# Editing a minibinder against flavodoxin

The target was a flavodoxin from Cellvibrionaceae.

Target sequence: MADITIFVGTVMGTAQGVGEALSRALNDAGHTARVEMSPRISDLTDRPQDYWLFCTSNTGAGDLPDNIQPFYEALTSQFPRIAGRHYRLVILGDSCYPTFAEAGHRLDTALADIGAVRDGDPLILDAMSGTDPQADALQWLSTWSDQL

Starting binder sequence: MVEEKAEKILEEIKKVLSENFSGRSRESLRPATDDMLMDLLFKYRVKDKEDHAIIKEIIMHELGLGP

Predicted structure:
Amino acid sequence: MADITIFVGTVMGTAQGVGEALSRALNDAGHTARVEMSPRISDLTDRPQDYWLFCTSNTGAGDLPDNIQPFYEALTSQFPRIAGRHYRLVILGDSCYPTFAEAGHRLDTALADIGAVRDGDPLILDAMSGTDPQADALQWLSTWSDQL
Amino acid sequence: MVEEKAEKILEEIKKVLSENFSGRSRESLRPATDDMLMDLLFKYRVKDKEDHAIIKEIIMHELGLGP
């Protein structure tokens, strides 16, 4: 049994839907998962037992969505004491755009630069795949969630 | 099928623009619309590259945001 916070970055709610599907599956498995739509640095520091999932889309400029961009900026300016904390990352993008997944990778780099530890490769969900992003994320979850 | 998806996407974008972007310039509306479109193409599982281009052209035309 684990405590999980799922940080979501989204423009029109697709990443939120993915995060909510992940939360439901984790809770159904007996964990305590919550979706955070307004990420703050205090969400990282005030919950020392939480495992982190980040689930974010891109924008056309390659920036993070507005609801998570300030969190990213705070990571790179405040340097919170998060060394040794573990996370996984889901990035939603569209390979038709040259900025495909760039924002998610920058978030990943910012976390790693201050000592957080990414477990495994990021899951990259591509709109061009034509598959259901929630189903893909749930399949991905099933490959590792027994390790929690 | 492309036209049906374009209509659904257009309605979602119009709703957001009317609620949040009333009175905004074309310079600010075009990138906001493009960001919403990227997400909605994902939501409606538009995978064909030609369909992406067709839908984008329809949306920008209908909103008066074409090049």

Every structure and binding effect described here was predicted by computation, not measured.

Round 1. Modeling suggested that, upon p.His52Lys, the binder gained affinity for the target. In the binder's third helix, His52 had hydrogen-bonded to target Asp94 and rested against target Cys96 and Met128. Lys52 gave up that packing and formed a salt bridge with Asp94. Lysine is reliably positive whereas histidine is mostly neutral, so charge pairing was a likely source of the gain. Elsewhere, binder Lys49 came to lie against target Cys96, and binder Phe42 lost touch with target Thr14. The edited design became the template, the basis for the next edit.

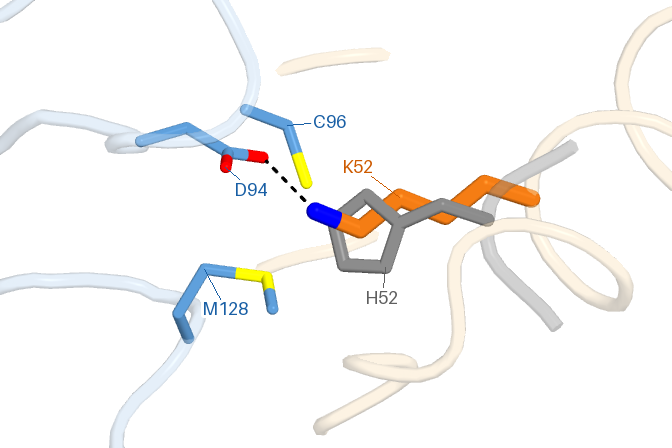
Close-up of p.His52Lys, with the old side chain in gray, the new one in orange, and target Asp94, Cys96 and Met128 in blue. Each close-up shows one of several predicted models, with close polar atoms joined by dashes; only those that persist from model to model count as bonds in the text.

Round 2. With p.Phe42Trp + p.Lys43Gln in place, the template was predicted to be outperformed as a binder. Both positions lay in the second helix. Trp42 kept the phenylalanine's contacts with target Leu92, Leu125, Asp126, Ala127 and Pro133, and its larger ring also reached target Thr14. Lys43 had only grazed Thr14, whereas Gln43 hydrogen-bonded to it and to the backbone of target Met12. Binder Asp39 exchanged a backbone partner, target Val11, for Gly13, and binder Lys47 left target Met128. Fuller packing and the new amide bonds could each have helped, but their contributions were not separated. Both edits were kept.

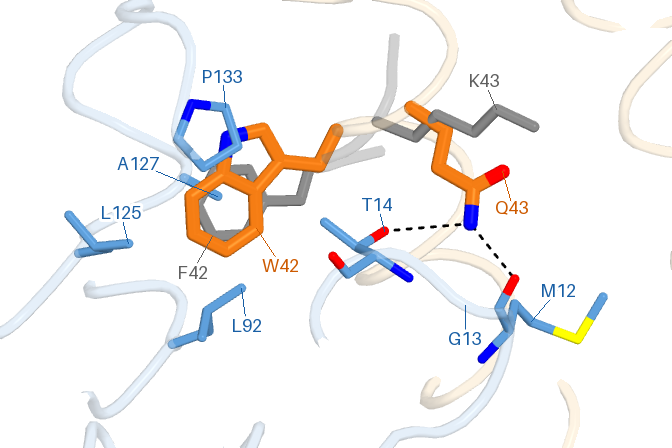
Close-up of p.Phe42Trp + p.Lys43Gln, with target Met12, Gly13, Thr14, Leu92, Leu125, Ala127 and Pro133.

Round 3. The binder bearing p.Lys47Arg was predicted to hold the target far less well than the template did. Lys47, in the loop between the second and third helices, had rested on target Gly130. The arginine variant could not be placed on the target with confidence, so there were no reliable new contacts to compare. The charge was conserved, and the old contact did not explain so large a loss. The template was retained.

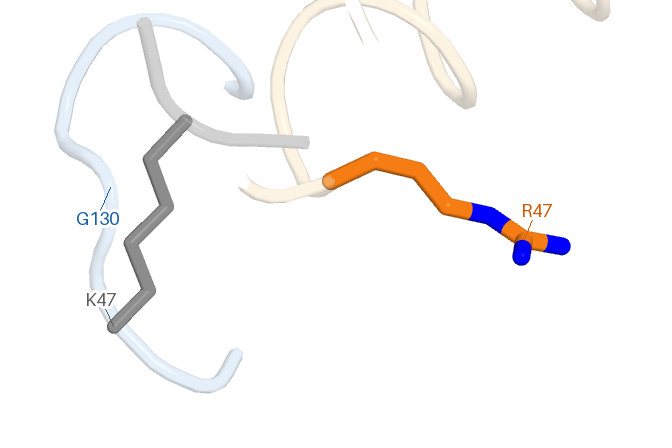
Close-up of p.Lys47Arg near target Gly130, with the variant laid onto the template's pose.

Round 4. The paired edits p.Pro31Val + p.Lys47Arg in the binder strengthened predicted binding. Arg47 now lay along target Met128, Ser129 and Gly130, extending the lysine's reach, although binder Arg45 lost its salt bridge to target Asp132. Position 31, in the second helix, had no lasting contact as either proline or valine. Even so, it was the only difference from round 3, so the valine changed how the arginine variant fared. Proline lacks a backbone amide hydrogen, and replacing it may have steadied the helix that presented most of the binding residues. Both edits entered the template.

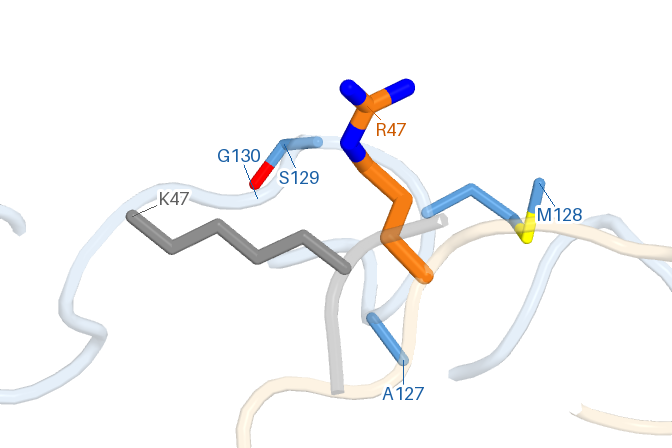
Close-up of p.Lys47Arg, with target Ala127, Met128, Ser129 and Gly130.

Round 5. Relative to the template, p.Phe21Tyr was predicted to bind far worse. Phe21, in the loop after the first helix, had no regular partner on the target, and the tyrosine variant yielded no trustworthy complex. The added hydroxyl may have disturbed the binder's own packing, but the interface offered no explanation. The edit was dropped.

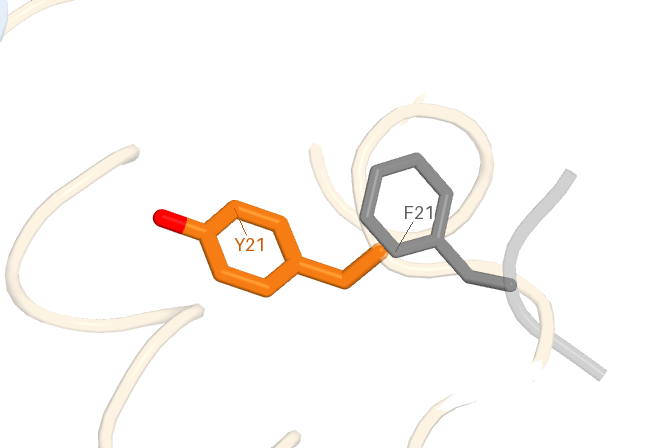
Close-up of p.Phe21Tyr laid onto the template's pose, with no target residue near enough to draw.

Round 6. Modeling suggested that, upon p.Glu4Ala, the binder retained about the same affinity. Neither residue engaged the target from this site near the start of the first helix. Alanine suits a helix, and the lost negative charge apparently mattered little here. The template kept Glu4.

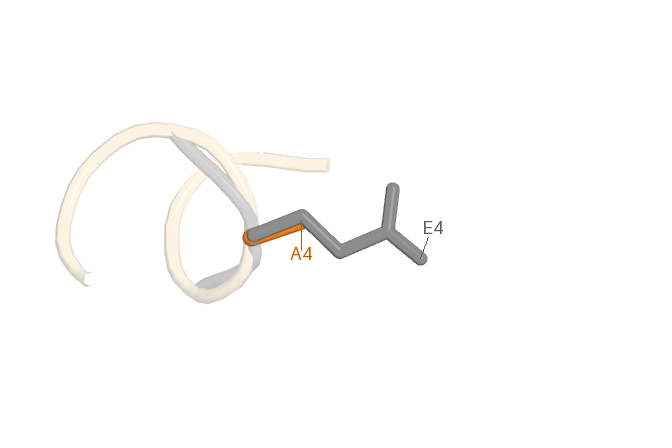
Close-up of p.Glu4Ala, with no target residue near enough to draw.

Round 7. With p.Met38Ile in place, the template was expected to be roughly matched as a binder. In the second helix, Met38 had lain against target Thr59 and Tyr97. The shorter, branched isoleucine kept only Tyr97, while binder Arg47 gained a hydrogen bond to the backbone of target Gly130. Either the Thr59 contact was worth little or the new bond offset its loss. The edit was not adopted in this round.

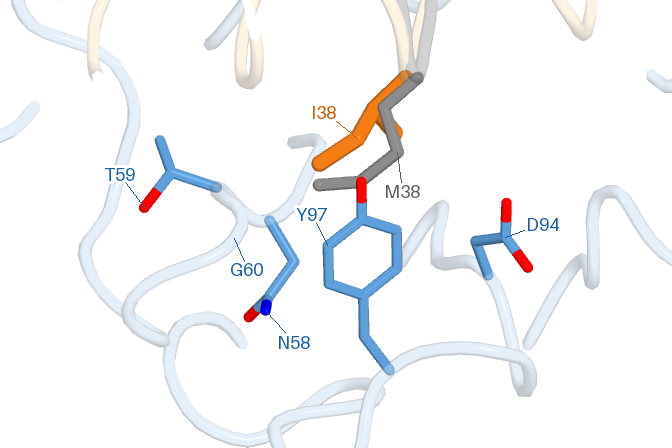
Close-up of p.Met38Ile, with target Asn58, Thr59, Gly60, Asp94 and Tyr97.

Round 8. The binder bearing p.Trp42Asp + p.Lys52Gly was predicted to attach far more weakly than the template, and its position on the target was uncertain. Trp42 had covered the largely nonpolar patch around target Leu92, Leu125, Ala127 and Pro133. Aspartate offered little surface for that patch and brought a negative charge near target Asp126. Glycine at 52 removed the side chain that had paired with target Asp94 and touched Met128, and it could also have loosened the third helix. Either edit might have caused the loss, and both were discarded.

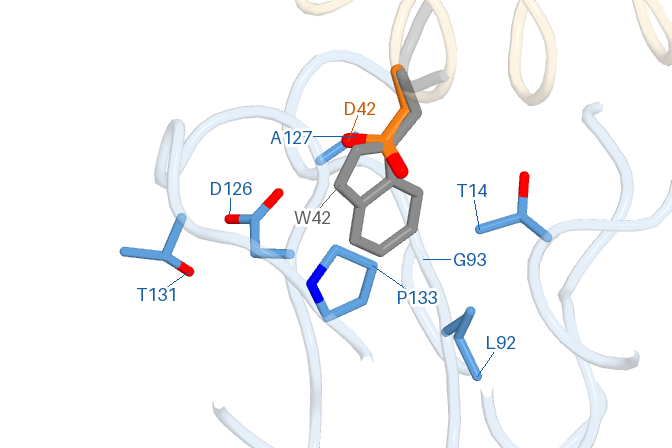
Close-up of p.Trp42Asp laid onto the template's pose, with target Thr14, Leu92, Gly93, Asp126, Ala127, Thr131 and Pro133.

Round 9. The second-helix edit p.Leu37Ile in the binder strengthened predicted binding. Neither isomer made sustained contact with the target, but the neighboring residues shifted. Binder Asp39 gained hydrogen bonds to the backbone of target Val11 and Thr14 and packed against Val11, while losing its bond to Gly13. Binder Asp34 lost a hydrogen bond to target Tyr97, and binder Lys52 left target Met128. The effect was presumably indirect, with the different branching adjusting how the helix sat against the target. Ile37 was carried forward.

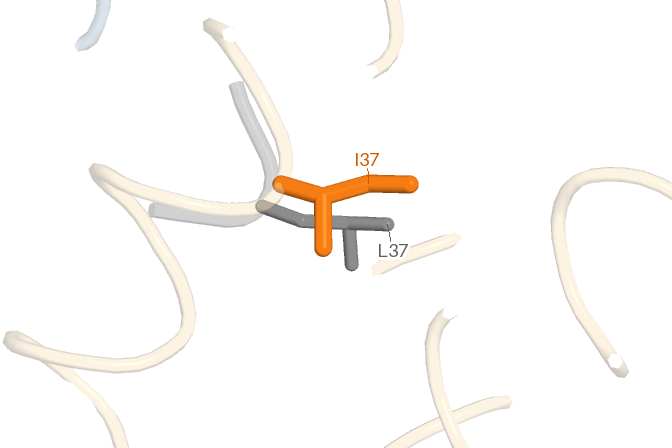
Close-up of p.Leu37Ile, with no target residue near enough to draw.

Round 10. Relative to the template, p.Glu12Tyr was predicted to bind worse. Binder Glu12, in the first helix, had just brushed target Met12. An aromatic ring can pack well against methionine, but the tyrosine found no stable contact. So faint an interaction hardly accounted for the decline, and the template kept its glutamate.

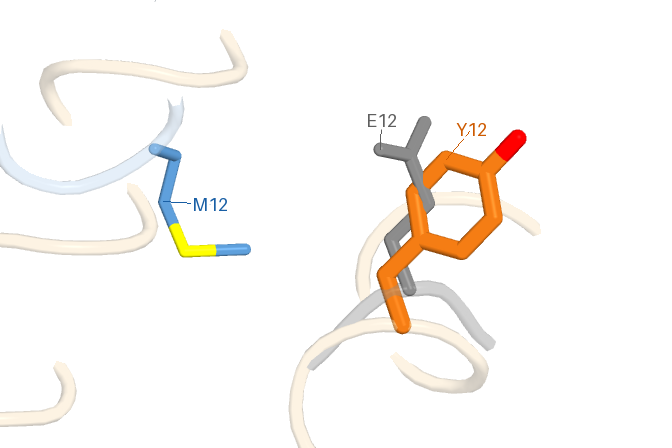
Close-up of p.Glu12Tyr in the binder, with target Met12.

Round 11. Modeling suggested that, upon p.Asp39Tyr + p.Arg45Ser, the binder lost much of its affinity. Asp39 had hydrogen-bonded to the backbone of target Val11, Met12 and Thr14, and to the Thr14 side chain. A compact carboxylate suits a loop that offers backbone amides, whereas Tyr39 merely leaned on Met12 and Thr14. Binder Trp42 also lost target Thr14, Gln43 its bond to target Met12, and Lys49 its contact with target Cys96. The loop residue Arg45 had only skirted target Thr131, Asp132 and Pro133, and serine made no lasting contact. Loss of the aspartate was therefore the likelier cause, though it was not isolated. Neither edit was kept.

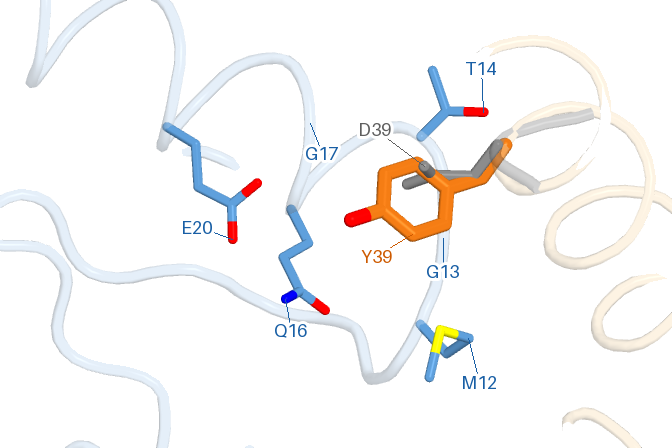
Close-up of p.Asp39Tyr, with the old binder laid onto the new pose, showing target Met12, Gly13, Thr14, Gln16, Gly17 and Glu20.

Round 12. With p.His61Arg in place, the template was predicted to be about equaled as a binder. Neither side chain engaged the target from this position late in the third helix. Unlike the lysine of round 1, the added positive charge found no target partner. The template was unchanged.

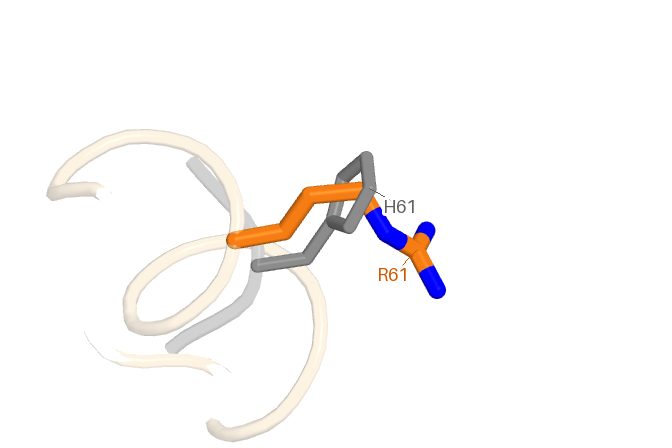
Close-up of p.His61Arg, with no target residue near enough to draw.

Round 13. The binder bearing p.Met36Gln + p.Asp39Pro + p.Arg45Met + p.Lys52Val was predicted to stick far less well than the template, and no dependable complex emerged. Glutamine made position 36 polar where methionine had packed against target Val11 and Met12. Proline removed the Asp39 carboxylate and could have kinked the second helix. Valine could not reproduce the salt bridge from Lys52 to target Asp94, while Arg45 had little contact to lose. The damage could not be assigned to one edit, and the whole set was dropped.

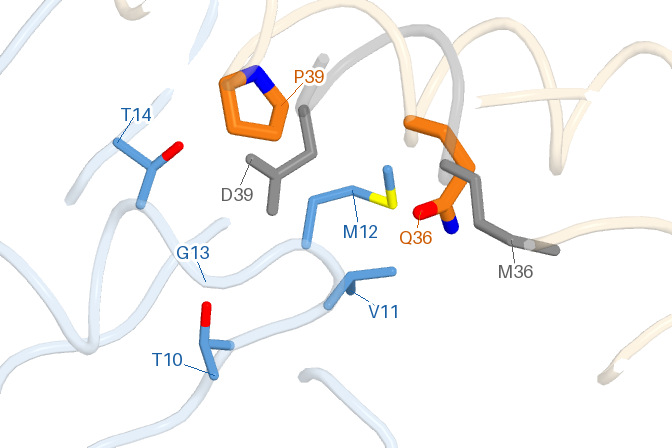
Close-up of p.Met36Gln + p.Asp39Pro, with target Thr10, Val11, Met12, Gly13 and Thr14.

Round 14. The combined edits p.Asp35Asn + p.Asp39Val + p.Arg45Lys + p.Lys52Ile in the binder greatly weakened predicted binding and left its placement unresolved. Asp35, in the second helix, had packed against target Val11 and Thr59 and hydrogen-bonded to the backbone of target Gly60. Asparagine preserved its shape but not its charge. The nonpolar side chains at 39 and 52 could supply neither the hydrogen bonds to the target loop nor the salt bridge to Asp94. These losses seemed weightier than the conservative exchange at 45, although none was tested alone. The template stood.

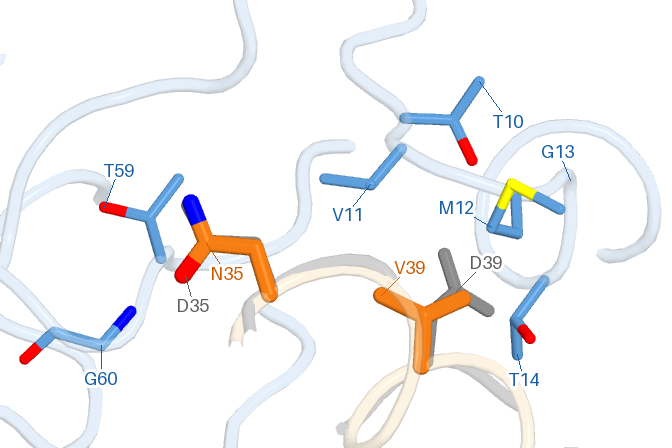
Close-up of p.Asp35Asn + p.Asp39Val laid onto the template's pose, with target Thr10 through Thr14, Thr59 and Gly60.

Round 15. Relative to the template, p.Asp39Thr + p.Trp42Met was expected to bind far worse, with no convincing arrangement on the target. Threonine could still form hydrogen bonds, but it lacked the charge and reach that Asp39 had brought to the loop around target Met12. Methionine was nonpolar, but lacked the broad ring that had spanned from target Thr14 to Leu92, Gly93 and Pro133. Keeping only the general polarity of both sites was apparently insufficient. Both edits were discarded.

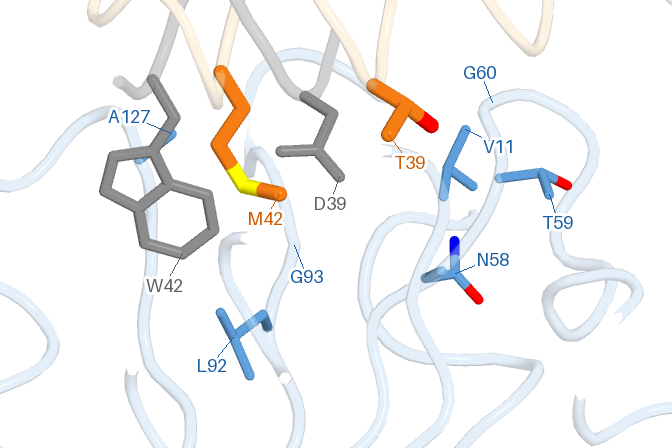
Close-up of p.Asp39Thr + p.Trp42Met, with target Val11, Asn58, Thr59, Gly60, Leu92, Gly93 and Ala127.

Round 16. Modeling suggested that, upon p.Asp35Leu + p.Trp42Ile, the binder's affinity fell sharply, and the variant could not be reliably positioned. Leucine had no side-chain group to replace the bond from Asp35 to target Gly60, and isoleucine was probably too small to cover the tryptophan's patch. Binder Asp39 and Lys52 were both intact, so they alone were not enough to sustain the modeled complex. Neither edit was carried forward.

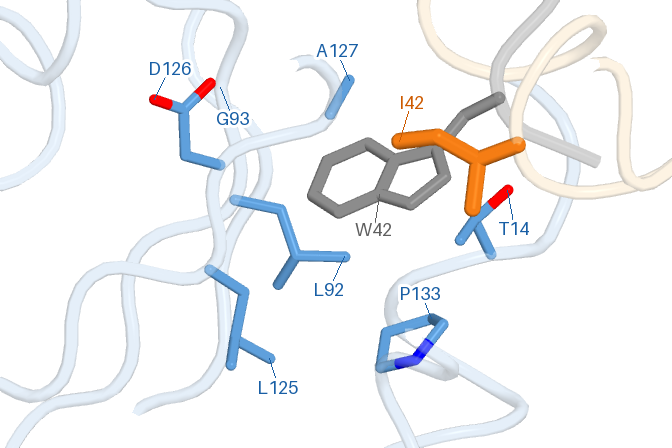
Close-up of p.Trp42Ile, with target Thr14, Leu92, Gly93, Leu125, Asp126, Ala127 and Pro133.

Round 17. With p.Arg45Pro in place, the template was predicted to be approximately matched. Proline gave up the arginine's marginal contact with target Thr131, Asp132 and Pro133, and the binder's loop seemed to tolerate its rigidity. This suggested that the losses in rounds 11, 13 and 14 came mainly from edits at other positions. The template kept Arg45.

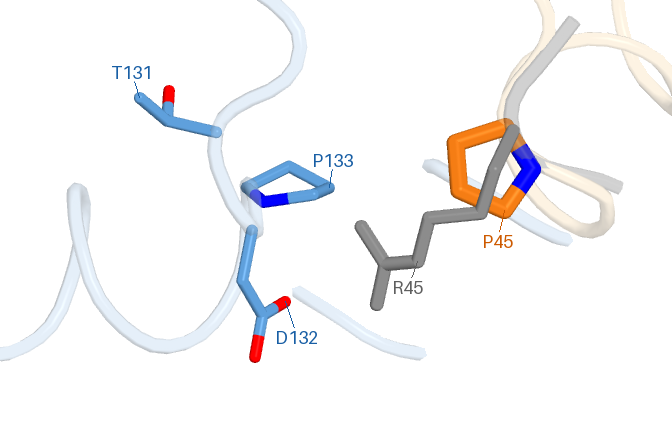
Close-up of p.Arg45Pro, with target Thr131, Asp132 and Pro133.

Round 18. The binder bearing p.Val16Ala + p.Met38Ile + p.Gly66Pro + p.Pro67Ser was predicted to hold the target better than the template did. Ala16, in the first helix, still touched target Met12. Ile38 kept target Tyr97 but gave up Thr59 and Gly60, and the tail positions 66 and 67 engaged the target neither before nor after. Binder Asp39 lost its backbone-mediated bonds with target Val11 and Thr14. These contacts did not explain the gain, and p.Met38Ile alone had been neutral on an earlier template, so no single edit could be credited. All four were kept.

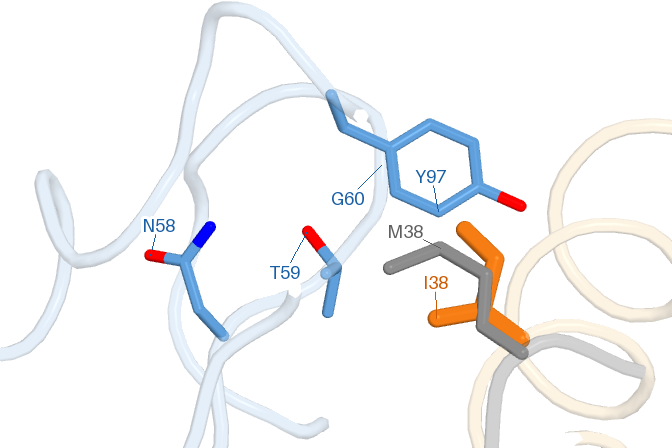
Close-up of p.Met38Ile, with target Asn58, Thr59, Gly60 and Tyr97.

The design from round 18 was the best overall. It was predicted to bind far better than the starting binder, with a confidently modeled interface.

Final binder sequence: MVEEKAEKILEEIKKALSENFSGRSRESLRVATDDMIIDLLWQYRVRDKEDKAIIKEIIMHELGLPS

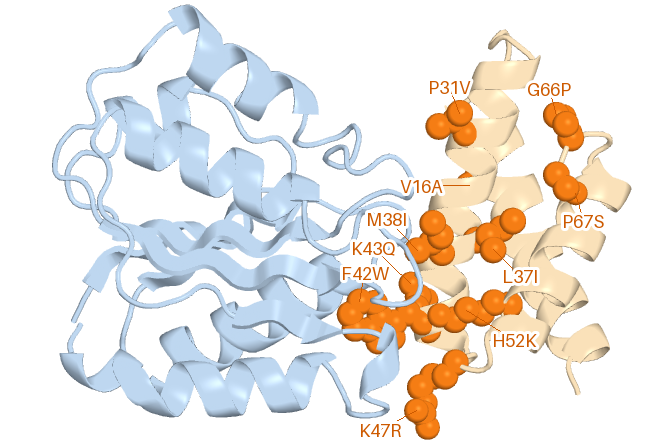
The whole final complex, with the target in pale blue, the binder in pale orange, and side chains that differ from the start as orange spheres.

The predictions favored a binder whose second helix combined polar anchors with a large aromatic side chain. Binder Asp39 and Gln43 hydrogen-bonded to the target's Met12 to Thr14 segment, and Asp35 to the backbone of target Gly60. Trp42 covered the patch formed by target Thr14, Leu92, Gly93, Leu125 to Ala127 and Pro133. Around this center, nonpolar side chains at binder positions 16, 36 and 40 enclosed target Met12, and methionine or isoleucine at 38 met target Tyr97. From the third helix, a positive Lys52 paired with target Asp94 and joined Lys49 against target Cys96. Arg47 lay along target Met128 and Gly130, but was favored only together with Val31.

The predictions disfavored every variant that replaced Asp35, Asp39 or Lys52, or put a nonaromatic residue at 42, although each of those variants carried several edits. Binder positions 4, 45 and 61 tolerated the single edits tried, whereas tyrosine at 12 or 21 was best avoided. Positions that did not touch the target could still matter, and the models favored Val31 and Ile37 within the main binding helix.